# Side-chain swaps in a minibinder against a DUF4261 domain-containing protein

The target is a DUF4261 domain-containing protein from Paenibacillaceae, possibly a single domain of it.

Target sequence: MRNTIREKLLAAVPELKDVFEPHSAEESSPKPYAIVLQGDDSEESPWIGFRRIVEIWPYVSRSTFGKVDALSDKIIAALDKQLLTTETGEVFSCVYLGSAGQDVVDEEWDAITRGMQFAVMALQPVGTDGQITSDPWVPALSAWTSSILGTDWDIYNGFWPLGYLRPAVMWRVTNVEIKTLAFSSYQVTKRFTAHVLGNEKQPEHSAVFSLVAALGSAIKIPFDLADRRYLTVVDPKANIGADGLREGQITVTLSRRVARPQEEVPLIRSVNYKPNIK

Starting minibinder sequence: SSKEEEAVRLFLQIARLLKSNNFSDDKIIELMAQLGDILEPVEMTATLSDGDGNWSFKIVFENSNGKEVKFELDSKEYSKDVLEEYVEIILNN

Here is the predicted structure of the unmutated complex.
Amino acid sequence: MRNTIREKLLAAVPELKDVFEPHSAEESSPKPYAIVLQGDDSEESPWIGFRRIVEIWPYVSRSTFGKVDALSDKIIAALDKQLLTTETGEVFSCVYLGSAGQDVVDEEWDAITRGMQFAVMALQPVGTDGQITSDPWVPALSAWTSSILGTDWDIYNGFWPLGYLRPAVMWRVTNVEIKTLAFSSYQVTKRFTAHVLGNEKQPEHSAVFSLVAALGSAIKIPFDLADRRYLTVVDPKANIGADGLREGQITVTLSRRVARPQEEVPLIRSVNYKPNIK
Amino acid sequence: SSKEEEAVRLFLQIARLLKSNNFSDDKIIELMAQLGDILEPVEMTATLSDGDGNWSFKIVFENSNGKEVKFELDSKEYSKDVLEEYVEIILNN
């Protein structure tokens, strides 16, 4: 992980002389360089399984903090929302979280710096009570999503699996209501959130716009074409400012009417069983 | 008695599934249908919200005197005492 980040930074930010682990840099080390620190682990939500904070501290010669700003912007561009692969084939992504502290003048090292926090993400969610980890309507959503975005987009259900690929859409259920309409008929209403992750910002934004526009015009999504069953589309919305990994950019409500499920029961006469019904 | 006991069992199974992170709408509907066969409710609604783990189950039915009985169990009021109160309401239908 740290070596993969180091290699990415050296390749993407050629002005960096080196990228050090803690205690590896020396006072005489040629500037500019960066230090990679492993920070605290945290979990933000069940569907991302967020495990590790990494801090990156660019060190420049004592001059102006404008040079720290410029180097920091390049480091952010190199890592934020980027998919990285280790030498062992493990896949992770980094998400920029913001500053790790204030601007610092390091007189001992004759340098100036400012820390940046990144989240390392590529973990399966840890389930919690009351969390919906999958939904049987998502296969219909997946087929429909692929018809809009094409088959290059991987579609996930309920959470981001370990080693997930980009570009991707993850659909999760956020609310379910089951209400009786009549004795043998039920209205099932589900609210969904779509998380959209592109390889770059522009394809990601285009995919969000395409999906919400298609939801707005669809009225119904096929659920079971053989039985002419559909999911009714209600109130699709997009928030382009939402984070695709953590929050999701699209919300929509889907509904359908469901008849009472028929189950095969044991033969009562052959097994001396009485149903417990008035 | 035995039908009322079955209604209590079904009610408790619905509550357990709504609390579970392994939700199945077909299974909830099956249990709601069986409970409906016993109580013949005017209204029955199950709700689950993923982001905060909140759930509820509401049932409205007419008792033997023709009066409307309402009760609602939810995750905020879920306790042994609340469950025993609702069980007693069902048993005294």
């Amino acid at each position: 992980m740290r070596n993969t980040i180091r290699e990415k930074l050296l390749a993407a930010v050629p002005e960096l002389k080196d990228v050090f682990e803690p205690h590896s840099a020396e006072e005489s080390s040629p500037k500019p360089y960066a230090i990679v620190l492993q920070g605290d682990d945290s979990e933000e939500s069940p569907w991302i399984g967020f495990r590790r904070i990494v801090e990156i501290w660019p060190y420049v010669s004592r001059s102006t903090f404008g040079k720290v700003d410029a180097l920091s912007d390049k480091i952010i561009a190199a890592l934020d929302k980027q998919l990285l692969t280790t030498e062992t084939g493990e896949v992770f992504s980094c998400v920029y979280l913001g500053s790790a502290g204030q601007d610092v003048v390091d007189e001992e090292w004759d340098a100036i710096t400012r820390g940046m926090q990144f989240a390392v993400m590529a973990l399966q969610p840890v389930g919690t009570d009351g969390q919906i980890t999958s939904d049987p309507w998502v296969p219909a959503l997946s087929a429909w999503t692929s018809s809009i975005l094409g088959t290059d987009w991987d579609i996930y259900n309920g959470f981001w699996p370990l080693g997930y690929l980009r570009p991707a859409v993850m659909w999760r259920v956020t609310n379910v209501e089951i209400k009786t309409l009549a004795f043998s008929s039920y209205q099932v209403t589900k609210r969904f959130t779509a998380h959209v992750l592109g390889n770059e910002k522009q394809p990601e934004h285009s995919a969000v716009f395409s999906l919400v526009a298609a939801l707005g015009s669809a009225i119904k999504i096929p659920f079971d074409l053989a039985d002419r069953r559909y999911l009714t589309v209600v109130d699709p919305k997009a928030n382009i400012g939402a984070d695709g990994l953590r929050e999701g950019q699209i919300t929509v409500t889907l509904s359908r009417r469901v008849a009472r499920p028929q189950e095969e029961v044991p033969l009562i006469r052959s097994v001396n069983y009485k149903p417990n019904i008035k | 008695s035995s039908k009322e006991e079955e209604a209590v069992r079904l009610f408790l199974q619905i509550a357990r599934l709504l609390k579970s992170n392994n939700f199945s709408d077909d299974k909830i509907i099956e249990l709601m249908a069986q409970l409906g066969d016993i109580l013949e409710p005017v209204e029955m609604t199950a709700t689950l919200s993923d982001g905060d783990g909140n759930w509820s189950f509401k049932i409205v039915f007419e008792n033997s005197n023709g009066k409307e009985v309402k009760f609602e169990l939810d995750s905020k009021e879920y306790s042994k005492d609340v469950l025993e109160e609702y069980v007693e309401i069902i048993l005294n239908n």

All structures and binding effects described here are predicted by computation rather than measured in a laboratory.

## 1. T45I

Binder T45, on the first strand, rests against target E177. Swapping it for isoleucine is predicted to stabilize the complex, and this variant becomes the current lead.

I45 reaches both E177 and K179 of the target, probably covering the nonpolar stems of their side chains better than threonine does. Binder E43 and D50 gain salt bridges to target K179 and R172, respectively, and binder N21 hydrogen-bonds to the backbone of target G130.

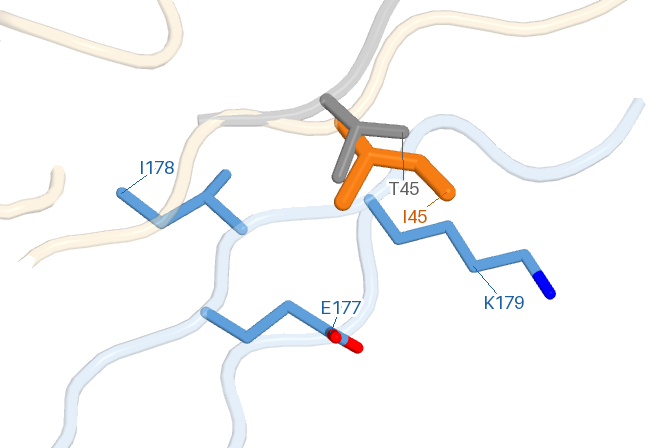
T45I is shown with the old side chain in gray, the new one in orange and target E177, I178 and K179 in blue. Only one of the repeated predictions is pictured each time, with dashes for its possible hydrogen bonds; a bond that most other predictions lack is treated as absent in the text.

## 2. I29M/I45N

Binder I29, on the second helix, sits against target I178, Y186 and V258, while binder I45 covers target E177 and K179. The pair of swaps is predicted to destabilize the complex greatly and is dropped.

The binder shifts, M29 loses target Y186, N45 loses target E177, and the salt bridge from binder E43 breaks. Poorer nonpolar packing at either site could be responsible.

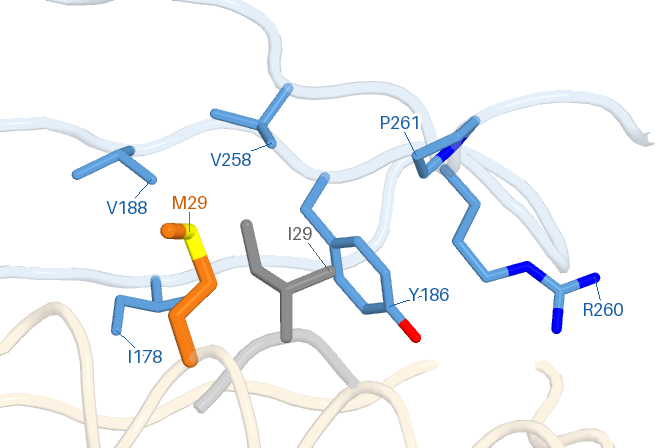
I29M is shown among target I178, Y186, V188 and V258.

## 3. N21G/L48I

Binder loop residue N21 contacts target G130 and I132. Binder L48 also touches I132 and pairs its backbone with target V176. Together, the swaps are predicted to destabilize the complex, so the current lead stands.

I48 keeps the leucine's contacts, but glycine has no amide side chain to bond with target G130. Binder F23 and E43 also lose target V176 and K179, respectively. This step alone cannot apportion the effect.

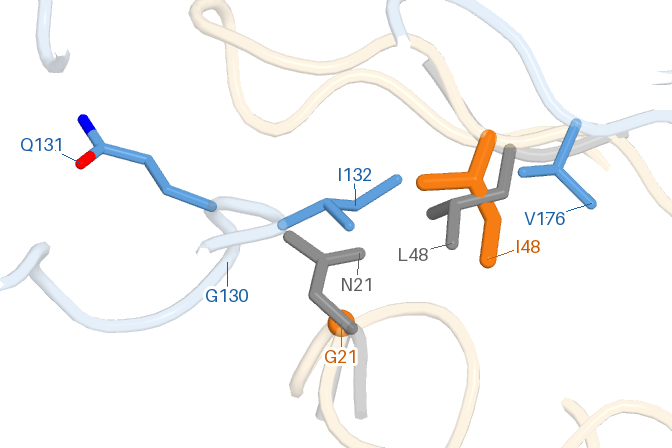
N21G/L48I is shown with target G130, Q131, I132 and V176.

## 4. N21L/A46S

Binder N21 hydrogen-bonds to target G130, and binder A46 pairs its backbone with target I178. A large destabilization is predicted, and neither swap is kept.

The variant cannot be placed reliably on the target, so no contacts explain the result. Removing a polar loop side chain and adding a hydroxyl to the paired strand are both possible causes.

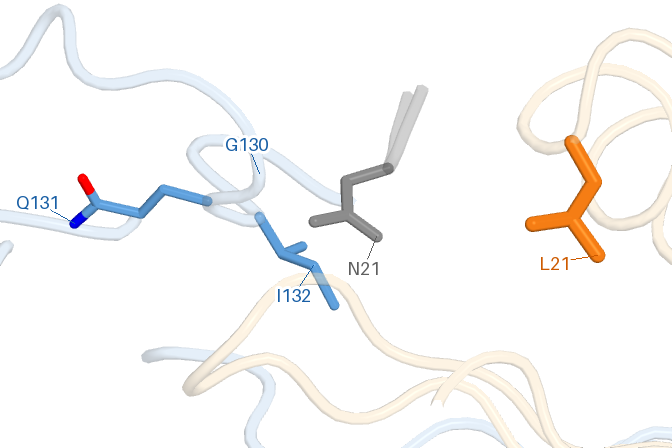
N21L is shown near target G130, Q131 and I132, with the variant laid onto the current lead's pose.

## 5. I29L/Q34E

Binder I29 fits against target I178, Y186 and V258, whereas binder Q34 only grazes target R260. This combination is predicted to destabilize the complex and is set aside.

L29 retains the same partners, and E34 makes no salt bridge to target R260. The binder moves, however, losing the bonds from its N21 to target G130 and its E43 to target K179. Leucine's different branching may reseat the helix, although Q34E could also contribute.

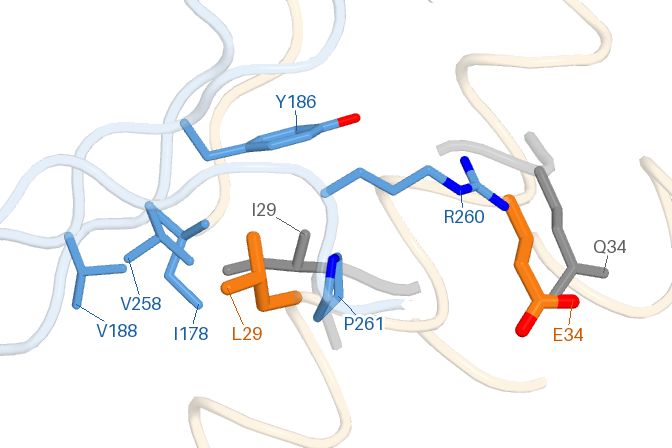
I29L/Q34E is shown with target I178, Y186, V258 and R260.

## 6. L48I

Binder L48, which touches target I132 and pairs with target V176, is now swapped alone. The change is predicted to destabilize the complex and is not retained.

The backbone pairing survives, but I48 loses target I132, binder F23 loses target V176, and binder D50 loses its salt bridge. Branching nearer the backbone seems to fit poorly in these surroundings, which may also account for step 3.

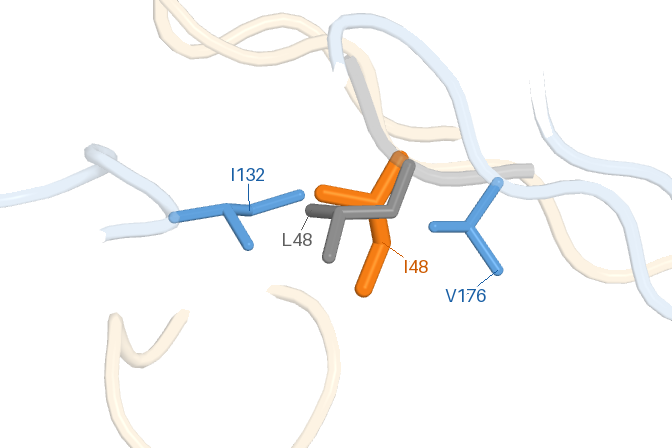
L48I is shown beside target I132 and V176.

## 7. L48I/D52G

The swap at binder L48, beside target I132 and V176, is joined by one at binder D52, a loop residue that skims target G130. The pair is predicted to stabilize the complex, making T45I/L48I/D52G the current lead.

I48 now lies against both I132 and V176 of the target. New backbone hydrogen bonds join binder G51 to target I132 and binder N21 to target T133, and binder D26 forms a salt bridge with target R256. The bonds to target G130 and R172 are lost.

Comparison with step 6 credits D52G, at least alongside I48. Because G52 itself hardly meets the target, its flexibility probably helps the neighboring backbone settle.

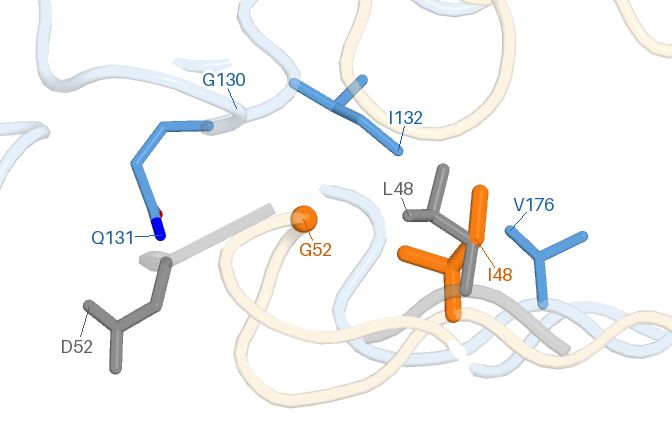
L48I/D52G is shown with target G130, Q131, I132 and V176.

## 8. G51Y

Binder G51 makes backbone hydrogen bonds with target I132 and T174. Tyrosine here is predicted to destabilize the complex, so glycine stays.

Y51 reaches target W47 and G130, but those backbone bonds disappear, as do the binder's D26 salt bridge and its I48 contact with target I132. The loop likely needs glycine's small size or flexibility to approach closely.

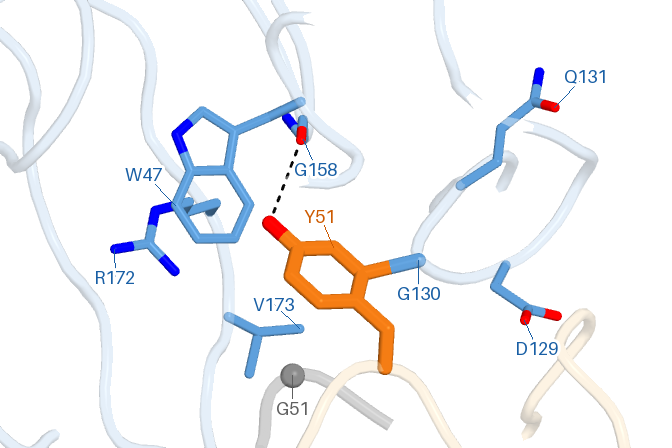
G51Y is shown near target W47, G130, Q131 and R172.

## 9. S20A

Binder loop residue S20 lightly brushes target G130 and I132. Predicted stability is about the same with alanine, and the current lead is retained.

Although the binder shifts, A20 remains in marginal contact with target I132, suggesting that the hydroxyl contributes little.

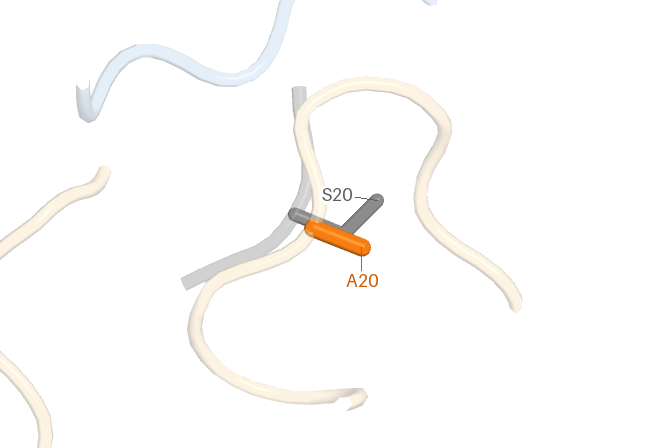
S20A is shown with no target residue close enough to draw.

## 10. S49N

Binder S49, on the first strand, has only faint contact with target T174 and N175. The swap is predicted to leave stability essentially unchanged and is not carried forward.

N49 hydrogen-bonds to target N175, but this bond may merely replace one made with water.

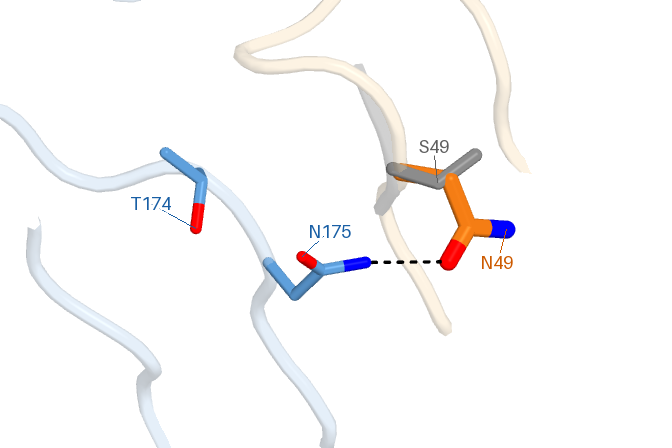
S49N is shown beside target T174 and N175.

## 11. S20A/K70E

Binder S20 skims target G130 and I132, while binder K70, on the third strand, has no persistent target partner. The swaps are predicted neither to stabilize nor to destabilize the complex appreciably, and the current lead stands.

Binder N22 gains contact with target S134, but A20 stays peripheral and E70 finds no partner, which probably explains why even a charge reversal is tolerated.

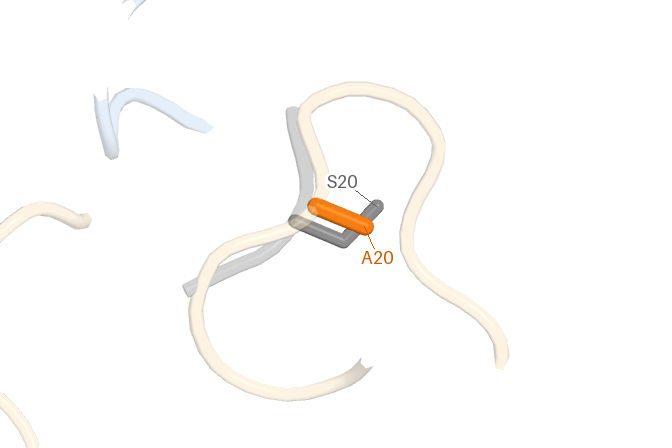
S20A is shown without target residues, none being near enough to draw.

## 12. D26W

Binder D26, on the second helix, forms a salt bridge with target R256. The swap to tryptophan is predicted to destabilize the complex and is discarded.

W26 lies against target V258 and P261, but the salt bridge is gone, along with the backbone bonds to target I132 and T133. The added bulk apparently fails to repay those losses.

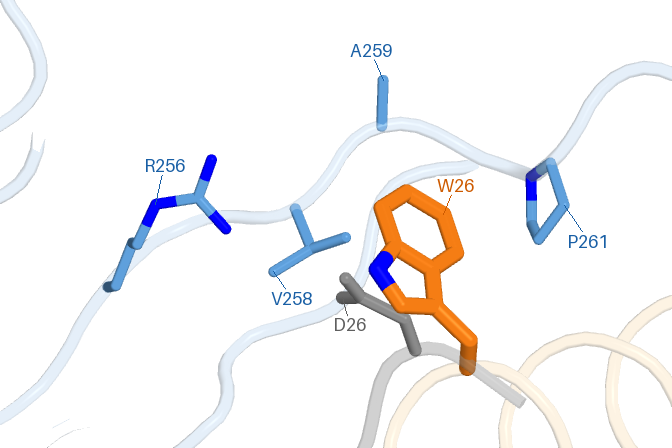
D26W is shown with target R256, V258, A259 and P261.

## 13. F23Y/D25W

Binder F23 nestles among target I132, V176 and K190 and pairs its backbone with target S134. Binder D25 forms a salt bridge with the same lysine. Swapping both is predicted to destabilize the complex severely, and the current lead is kept.

Y23 only grazes target T133 and S134, while W25 trades the salt bridge for contact with target V176 and I178. The hydroxyl may suit a nonpolar site poorly, or tryptophan may crowd Y23 out; the two effects cannot be separated.

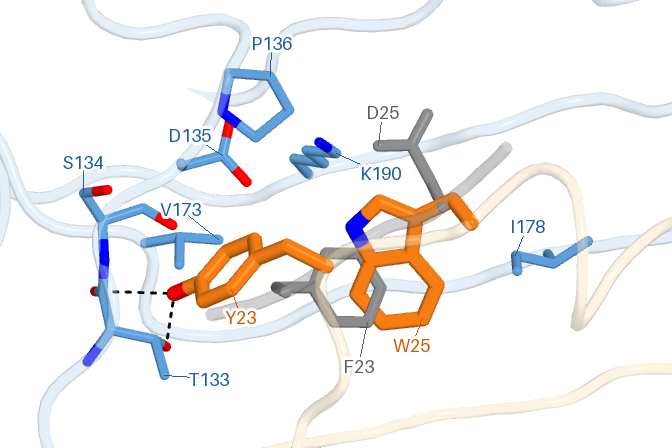
F23Y/D25W is shown with target T133, S134, I178 and K190.

## 14. D37Q

Binder D37, on the second helix, forms a salt bridge with target R260. Little change in stability is predicted with glutamine, and the swap is not adopted.

Q37 scarcely contacts the arginine, while binder N21 gains contact with target T128. The salt bridge appears dispensable, perhaps because water screens it.

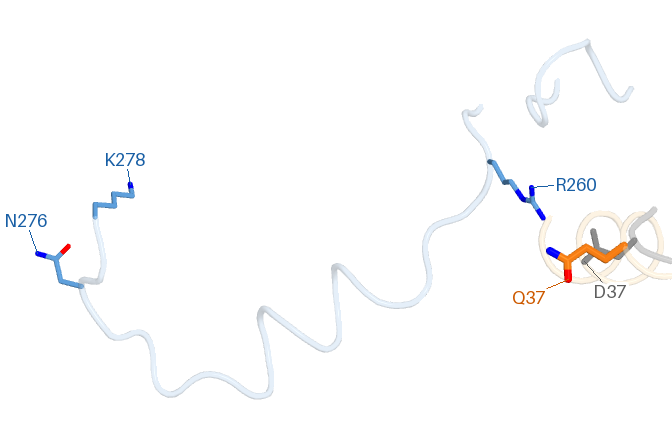
D37Q is shown near target R260, N276 and K278.

## The final design

The best design overall carries T45I/L48I/D52G and is predicted to form a far more stable complex than the starting design, with a confidently modelled interface.

Final sequence: SSKEEEAVRLFLQIARLLKSNNFSDDKIIELMAQLGDILEPVEMIATISDGGGNWSFKIVFENSNGKEVKFELDSKEYSKDVLEEYVEIILNN

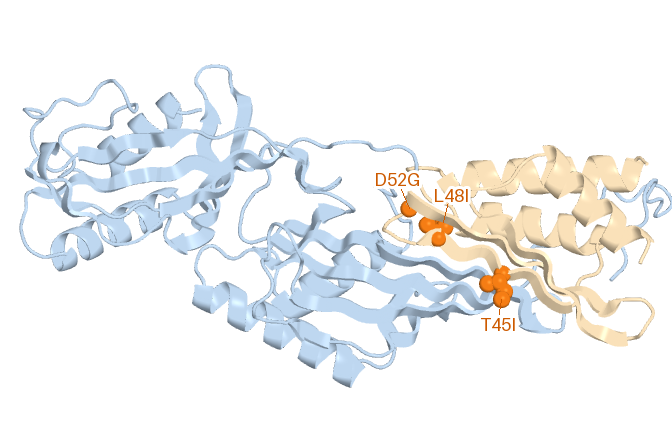
The final complex is shown with the target in pale blue, the binder in pale orange and the side chains that differ from the start as orange spheres.

The predictions favor a binder that pairs its backbone with the target strand from T174 to T180, here through binder M44, A46, I48 and D50. Isoleucine suits binder position 45, across target E177 and K179. Glycines at binder positions 51 and 52 appear to let the loop bond with target I132, and isoleucine at 48 is favored only alongside G52.

Binder F23, I28, I29 and M32 provide nonpolar cover for target I132, V176, I178, Y186 and V258. Around them, the favored design keeps binder N21 against the target loop and acidic binder residues at 25 and 26, facing target K190 and R256. Binder positions 20, 37, 49 and 70 tolerate the swaps tried.

The predictions argue against bulky aromatics at binder positions 26 and 51. Less certainly, since the evidence comes from paired swaps, they also discourage replacing binder N21, F23, D25, I29 or A46.